Interviewer: The starting design is a 93-residue minibinder: DRELEREIRRLVERLRGGPSEDVRIKYDRRHRVVDIYVPGFEDDLEALRLMALAVAGAFGVNVSLVKGRPLSRRARRRFRRALRAVRRRARRR

Its target is a PRC-barrel domain protein: MSETGPPPTVFHMLERNIGRRIVAILDPAYGFEGTLVAVTRDPAGIWLSDADAIILRSTIAQPIPQVVSKEQRSEIFINLNSVQRIEVLHKGR

Structure prediction before any mutation:
Amino acid sequence: MSETGPPPTVFHMLERNIGRRIVAILDPAYGFEGTLVAVTRDPAGIWLSDADAIILRSTIAQPIPQVVSKEQRSEIFINLNSVQRIEVLHKGR
Amino acid sequence: DRELEREIRRLVERLRGGPSEDVRIKYDRRHRVVDIYVPGFEDDLEALRLMALAVAGAFGVNVSLVKGRPLSRRARRRFRRALRAVRRRARRR
């Protein structure tokens, strides 16, 4: 029954953040970080520029997941159906 | 992974209208992204983004574009024309 793509509010949130750095988490352990440059609806996804593929890890001593690896990419398209969480990065962090 | 890479190569070759020895397809299991090493990355990023979008839509994968050797003018034109035609048809209904 809930087989449709992301809800419209997700697209609106992403569109308002075009130009900002974001982190897209696909799995607790991996994702991508980059500048959000476009949002598409067919296929539902996002384009990142100046992007990195990232690995995150947590430990007992540091339970908040931390980026432990970045591998430079350039242009990445990410299907939204593979994304568990999106974080918009703000200055000061 | 090798089977997926071969199928993606077939699509890329179909879109480009011929053999694509200059293009390499590698699935990065660690980051779960398909890296497409393409010639002419800086010369025709729009066309390459359209190719990546077609791959992402057809196989449900995330796609990264990586700098490669220059793309021929003929291959670039064929690719762009084919993608525009496919997108027009998909939008019809």
């Amino acid at each position: 029954m809930s087989e449709t793509g992301p809800p419209p509010t997700v697209f609106h949130m992403l569109e308002r953040n075009i130009g900002r750095r974001i982190v897209a988490i696909l799995d607790p352990a991996y994702g991508f970080e980059g500048t959000l440059v476009a949002v598409t609806r067919d296929p539902a996804g996002i384009w990142l520029s100046d992007a990195d593929a990232i690995i995150l890890r947590s430990t007992i001593a540091q339970p908040i997941p931390q980026v432990v690896s970045k591998e430079q990419r350039s242009e990445i398209f990410i299907n939204l159906n593979s994304v568990q969480r999106i974080e918009v990065l703000h200055k000061g962090r | 992974d090798r089977e997926l890479e071969r199928e993606i190569r077939r699509l890329v070759e179909r879109l480009r209208g011929g053999p694509s020895e200059d293009v390499r397809i590698k699935y990065d299991r660690r980051h779960r992204v398909v890296d497409i090493y393409v010639p002419g990355f800086e010369d025709d990023l729009e066309a390459l983004r359209l190719m990546a979008l077609a791959v992402a839509g057809a196989f449900g994968v995330n796609v990264s574009l990586v700098k490669g050797r220059p793309l021929s003018r003929r291959a670039r034109r064929r690719f762009r024309r084919a993608l525009r035609a496919v997108r027009r048809r998909a939008r019809r209904r």

How does the design sit?

Designer: Its third strand pairs with a target strand, with backbone hydrogen bonds from binder V63 and L65 to target F77 and E75. Its second helix covers target P43, W47 and F77, while binder residues 28 to 35 meet target Y30, F32, E71 and R73. These structures and every binding change are computed predictions, unconfirmed by measurement.

Interviewer: Call the best design so far the parent. Is binding lower or higher after D35P, R49P and V63I?

Designer: Lower, by prediction. The binder loses salt bridges from D35 to target R73 and from R49 to target E75, and the pose shifts, though I63 keeps its backbone bond. Proline may disrupt both the strand and the helix, but no single swap can be blamed.

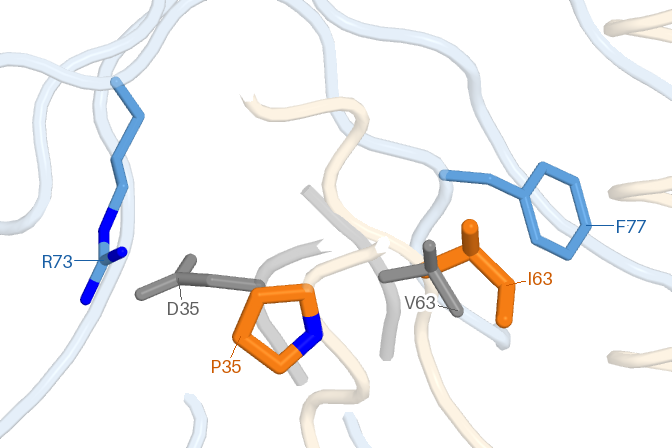
V63I and D35P near target R73 and F77, with old side chains gray, new ones orange and target residues blue. Each close-up shows one of several predicted models, with close polar atoms joined by dashes; the text follows the consensus of the predictions, so the two can differ.

Interviewer: Would you label the D35F mutant a gain, a loss or neutral?

Designer: Neutral in the model, so the parent stays. F35 packs against target F32 in a shifted pose, and both binder D35 and D28 give up their salt bridges to target R73. Aromatic packing may make up for them.

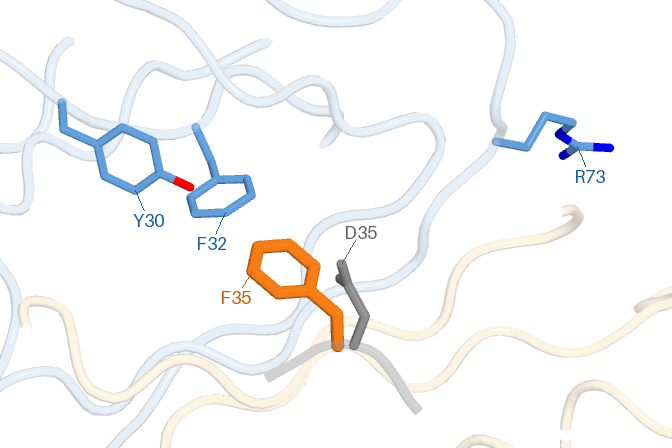
D35F beside target Y30, F32 and R73.

Interviewer: Does the mutant with D28S, R30N and L65A retain less affinity than the parent?

Designer: Yes, it is predicted to retain far less. Binder S28 and N30 lack the old salt bridges to target R73 and E71. A65 keeps its backbone bond to target E75 but no longer rests against it. Lost charge pairing and lost bulk could both contribute.

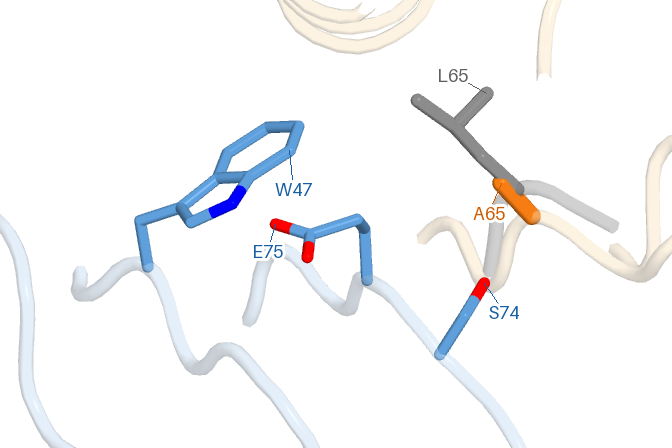
L65A beside target W47, S74 and E75.

Interviewer: What is your best estimate for D28M, L45F and R49N: do they strengthen, weaken or preserve binding?

Designer: They weaken it greatly, by this estimate. Binder F45 still leans on target E75, but M28 loses the salt bridge to target R73. N49 stays against target W47 without the arginine's links to target S49 and E75, probably because it is shorter and uncharged. The pose also moves.

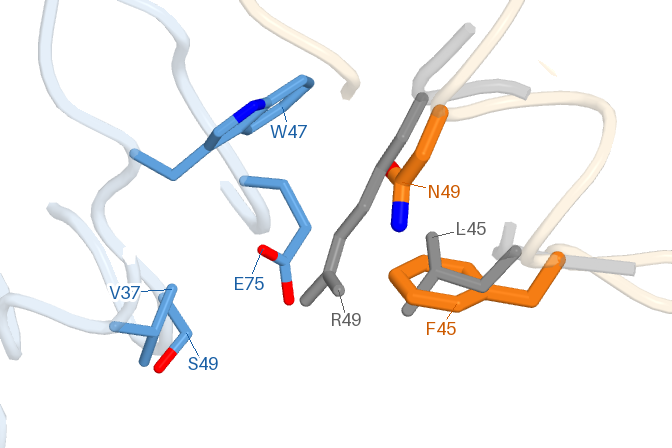
R49N and L45F with target V37, W47, S49 and E75.

Interviewer: Is the mutant with H31V, L45Y and V61H a poorer binder than the parent?

Designer: Yes, poorer as modelled. Binder H31 lies against target A53, I55 and E71, whereas V31 meets target Y30 in an altered pose. Y45 adds a hydrogen bond to target E75, but H61 loses the backbone bond to target N79. The new contacts apparently fail to cover the losses.

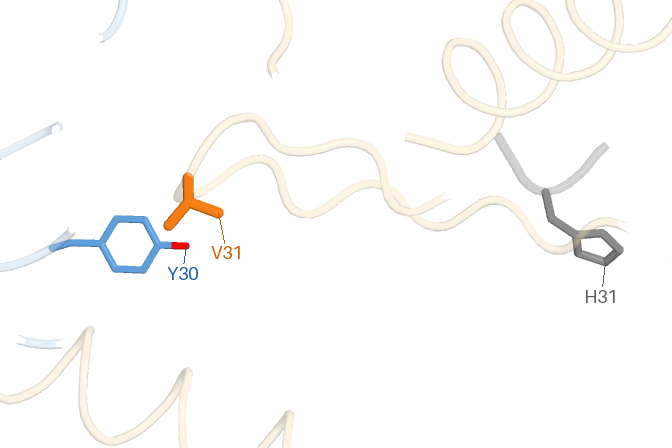
H31V near target Y30, with the old binder laid onto the new pose.

Interviewer: Should I expect L65V alone to boost binding?

Designer: No, expect a decline. Valine keeps the backbone bond to target E75 and adds one to target S74, but the packing against E75 goes, and binder F41 leaves S74. This suggests that leucine's reach matters even when the strands stay paired.

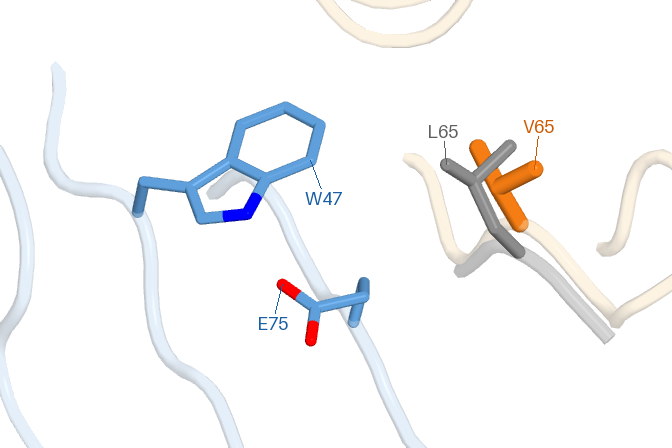
L65V beside target W47 and E75.

Interviewer: Is binding lower or higher after V33Q?

Designer: Lower, the prediction says. Like valine, the glutamine touches target F32, and it adds a hydrogen bond to target Y30. However, the binder shifts and its D28 loses the salt bridge to target R73. A compact nonpolar side chain may fit this aromatic surface better.

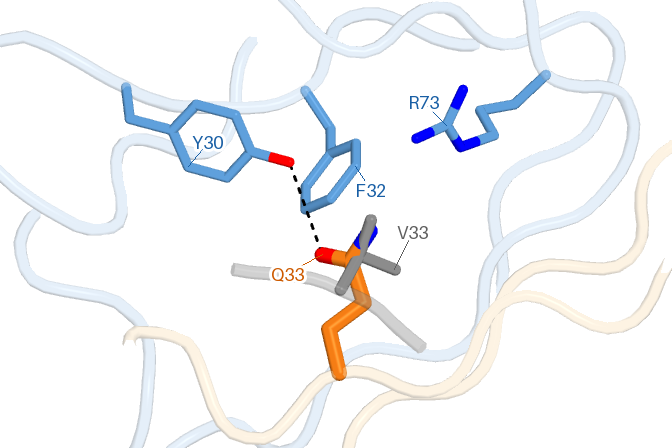
V33Q with target Y30, F32 and R73.

Interviewer: Gain, loss or neutral for F41Q?

Designer: Neutral, as computed, and the swap is not kept. Binder F41, in a loop, rests on target S74, while glutamine finds no lasting contact. That packing seems to contribute little.

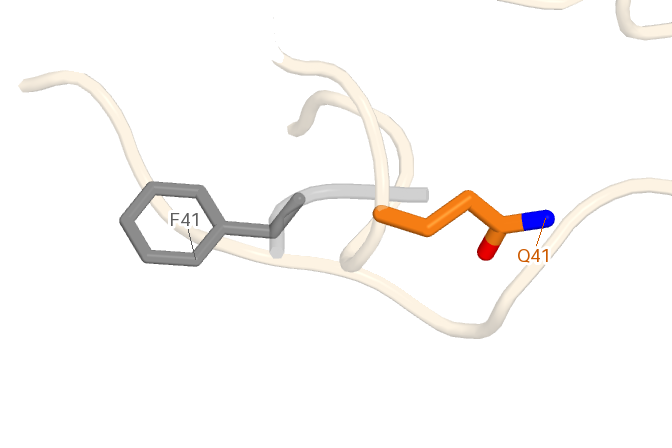
F41Q, with the old binder laid onto the new pose.

Interviewer: Does the mutant with R32I, L45F and L65V retain less affinity?

Designer: Yes, far less by prediction. In the parent, binder R32 pairs with target D27 and lies against target Y30, and both leucines touch target E75. Isoleucine cannot form that salt bridge, but the mutant cannot be placed reliably, so its contacts are unknown.

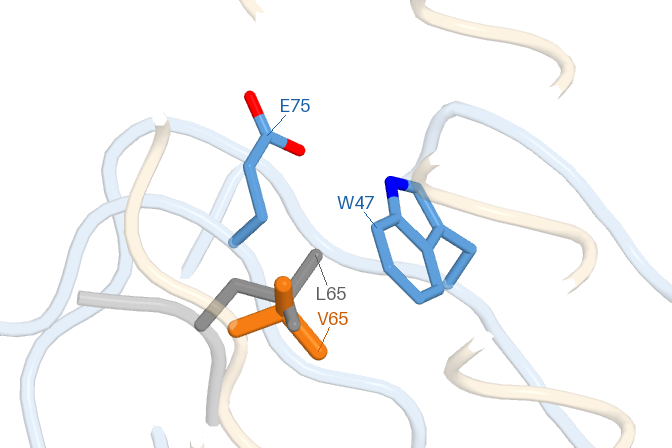
L65V with target W47 and E75.

Interviewer: Would you estimate that H31F strengthens, weakens or preserves binding?

Designer: Strengthens, by this estimate, and this mutant becomes the parent. The binder's loop residue keeps target A53 and trades target I55 and E71 for Y30, F32 and I54. A larger, nonpolar ring probably suits that aromatic and aliphatic patch better than histidine does.

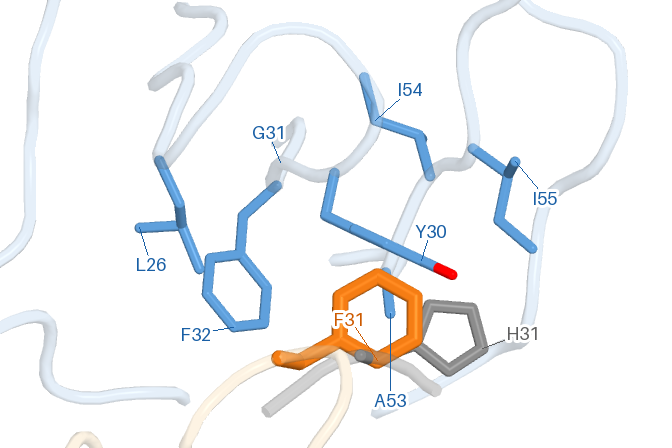
H31F among target L26, Y30, G31, F32, A53, I54 and I55.

Interviewer: Is V63T a poorer binder than this new parent?

Designer: Yes, it is predicted to be poorer. The backbone bond to target F77 survives, though binder A56 loses its bond to target N79. Threonine has nearly valine's shape, so its hydroxyl may be unwelcome near target W47 and F77. The residue's own contacts don't explain the drop.

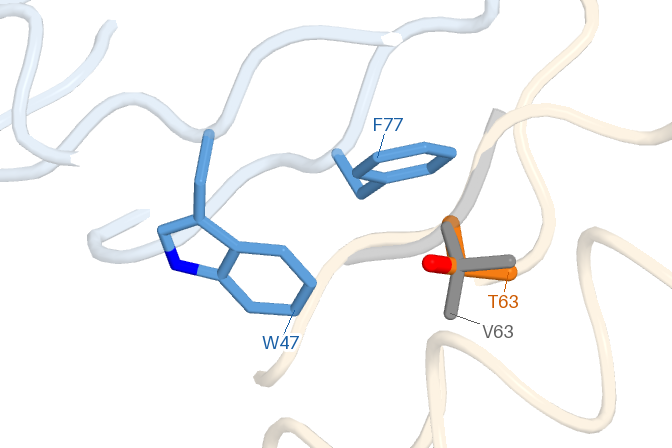
V63T beside target W47 and F77.

Interviewer: Should I expect a boost from L45Y, V63S and L65H?

Designer: No, expect weaker binding. Binder Y45 hydrogen-bonds to target E75, which leucine only grazes, and S63 keeps the backbone bond to target F77. H65 also bonds to E75, but the backbone pairing there is lost. Polar side chains may serve this strand poorly, though these swaps aren't separated.

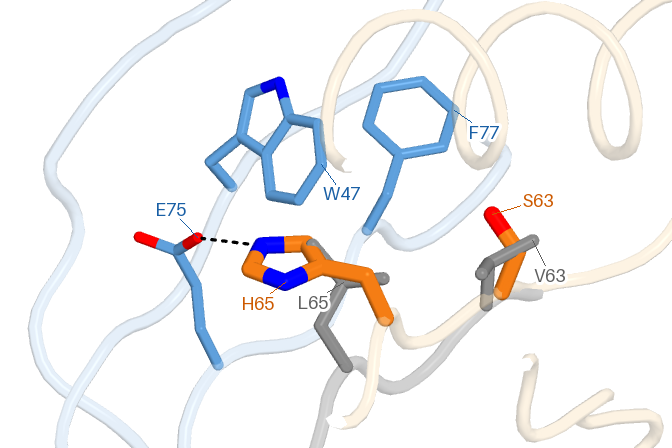
L65H and V63S with target W47, E75 and F77.

Interviewer: Is binding lower or higher with F31Y, L45P and V63Y?

Designer: Far lower in the prediction, with no trustworthy pose to inspect. Plausibly, Y31 brings a hydroxyl into the target's nonpolar patch, proline strains the binder's second helix, or Y63 crowds the pairing with target F77.

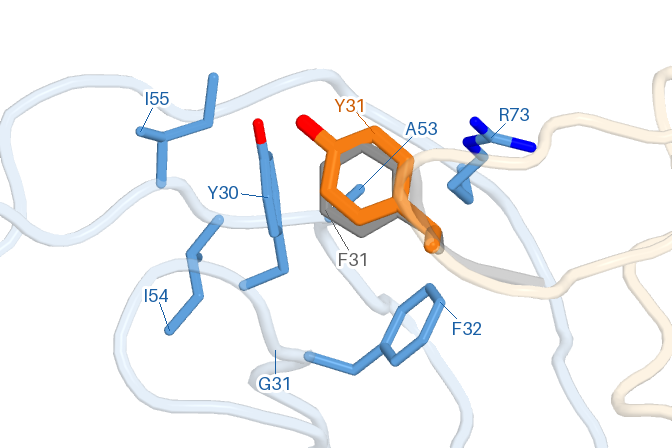
F31Y among target Y30, G31, F32, A53, I54, I55 and R73.

Interviewer: How would you label L53E, R69P and A82G together: gain, loss or neutral?

Designer: A predicted gain, and all three pass into the parent. Binder E53 keeps leucine's packing against target P43, W47 and F77 and adds a hydrogen bond to W47. Glutamate's methylenes can lie against rings while its carboxylate accepts a bond from the indole. Binder positions 69 and 82 have no stable target contact before or after, but this mutant alone cannot assign credit.

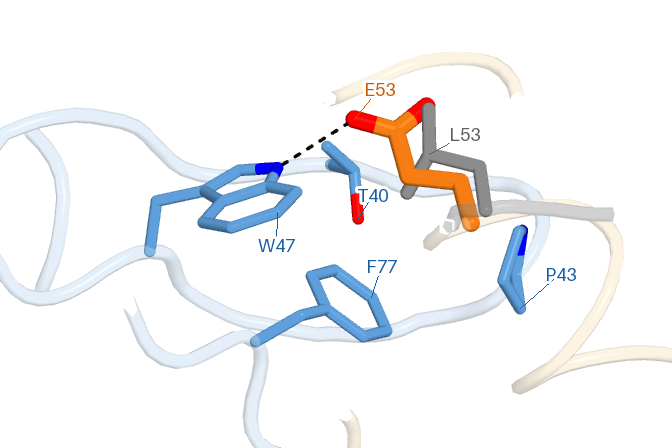
L53E with target T40, P43, W47 and F77.

Interviewer: Does the mutant with E53Y, G60E and V63E hold less affinity than that parent?

Designer: Yes, much less as computed, and no dependable pose emerges. It replaces the glutamate bonded to target W47, adds charge where binder G60 brushes target N79 and N81, and puts another charge by target F77. Any of these could be responsible.

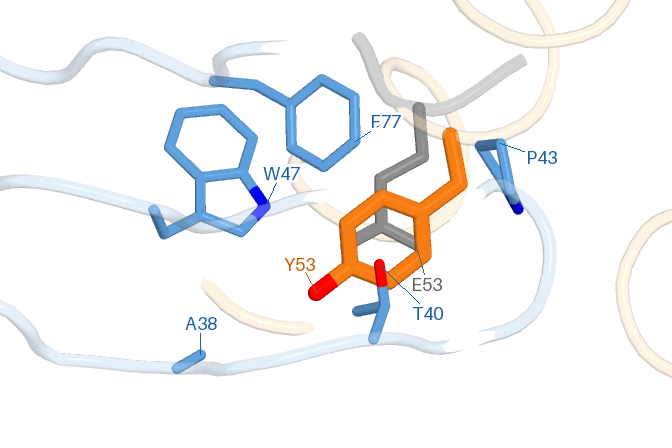
E53Y with target A38, T40, P43, W47 and F77.

Interviewer: And your estimate for E53L alone: does it strengthen, weaken or preserve binding?

Designer: Weakens, by this estimate. Leucine still touches target P43 and F77 but loses both the packing and the hydrogen bond with target W47. Since binder P69 and G82 remain, this supports a contribution from glutamate itself.

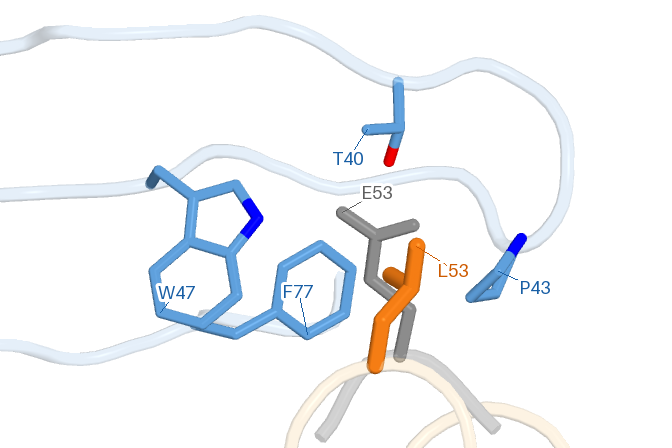
E53L with target T40, P43, W47 and F77.

Interviewer: Which design comes out best overall?

Designer: The one carrying H31F, L53E, R69P and A82G, which has a confidently modelled interface and is predicted to bind far better than the start: DRELEREIRRLVERLRGGPSEDVRIKYDRRFRVVDIYVPGFEDDLEALRLMAEAVAGAFGVNVSLVKGPPLSRRARRRFRRGLRAVRRRARRR

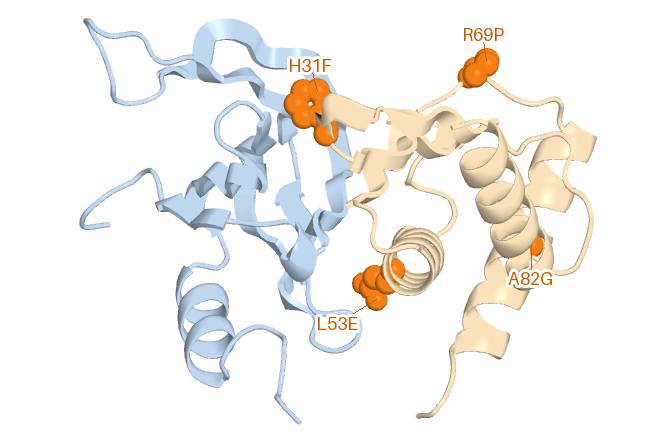
The final complex, with the target pale blue, the binder pale orange and side chains that differ from the start as orange spheres.

Interviewer: So what does this target want from a binder?

Designer: The predictions favor a strand paired with target E75 and F77, carrying valine at binder position 63 and leucine at 65. They favor phenylalanine at 31 against target Y30, F32, A53 and I54, with a compact valine at 33. On the helix, they favor glutamate at 53, which both packs against and bonds to target W47. Binder R49 and R30 supply salt bridges to target E75 and E71, though neither is tested alone.

Binder position 35 tolerates phenylalanine, and 41 tolerates glutamine. The predictions disfavor a shorter side chain at 65 and polar swaps at 33 or 63. They also caution against prolines in the interface helix or strands, though that evidence comes only from combined swaps. An added hydrogen bond seems to help when the surrounding packing and pose are preserved.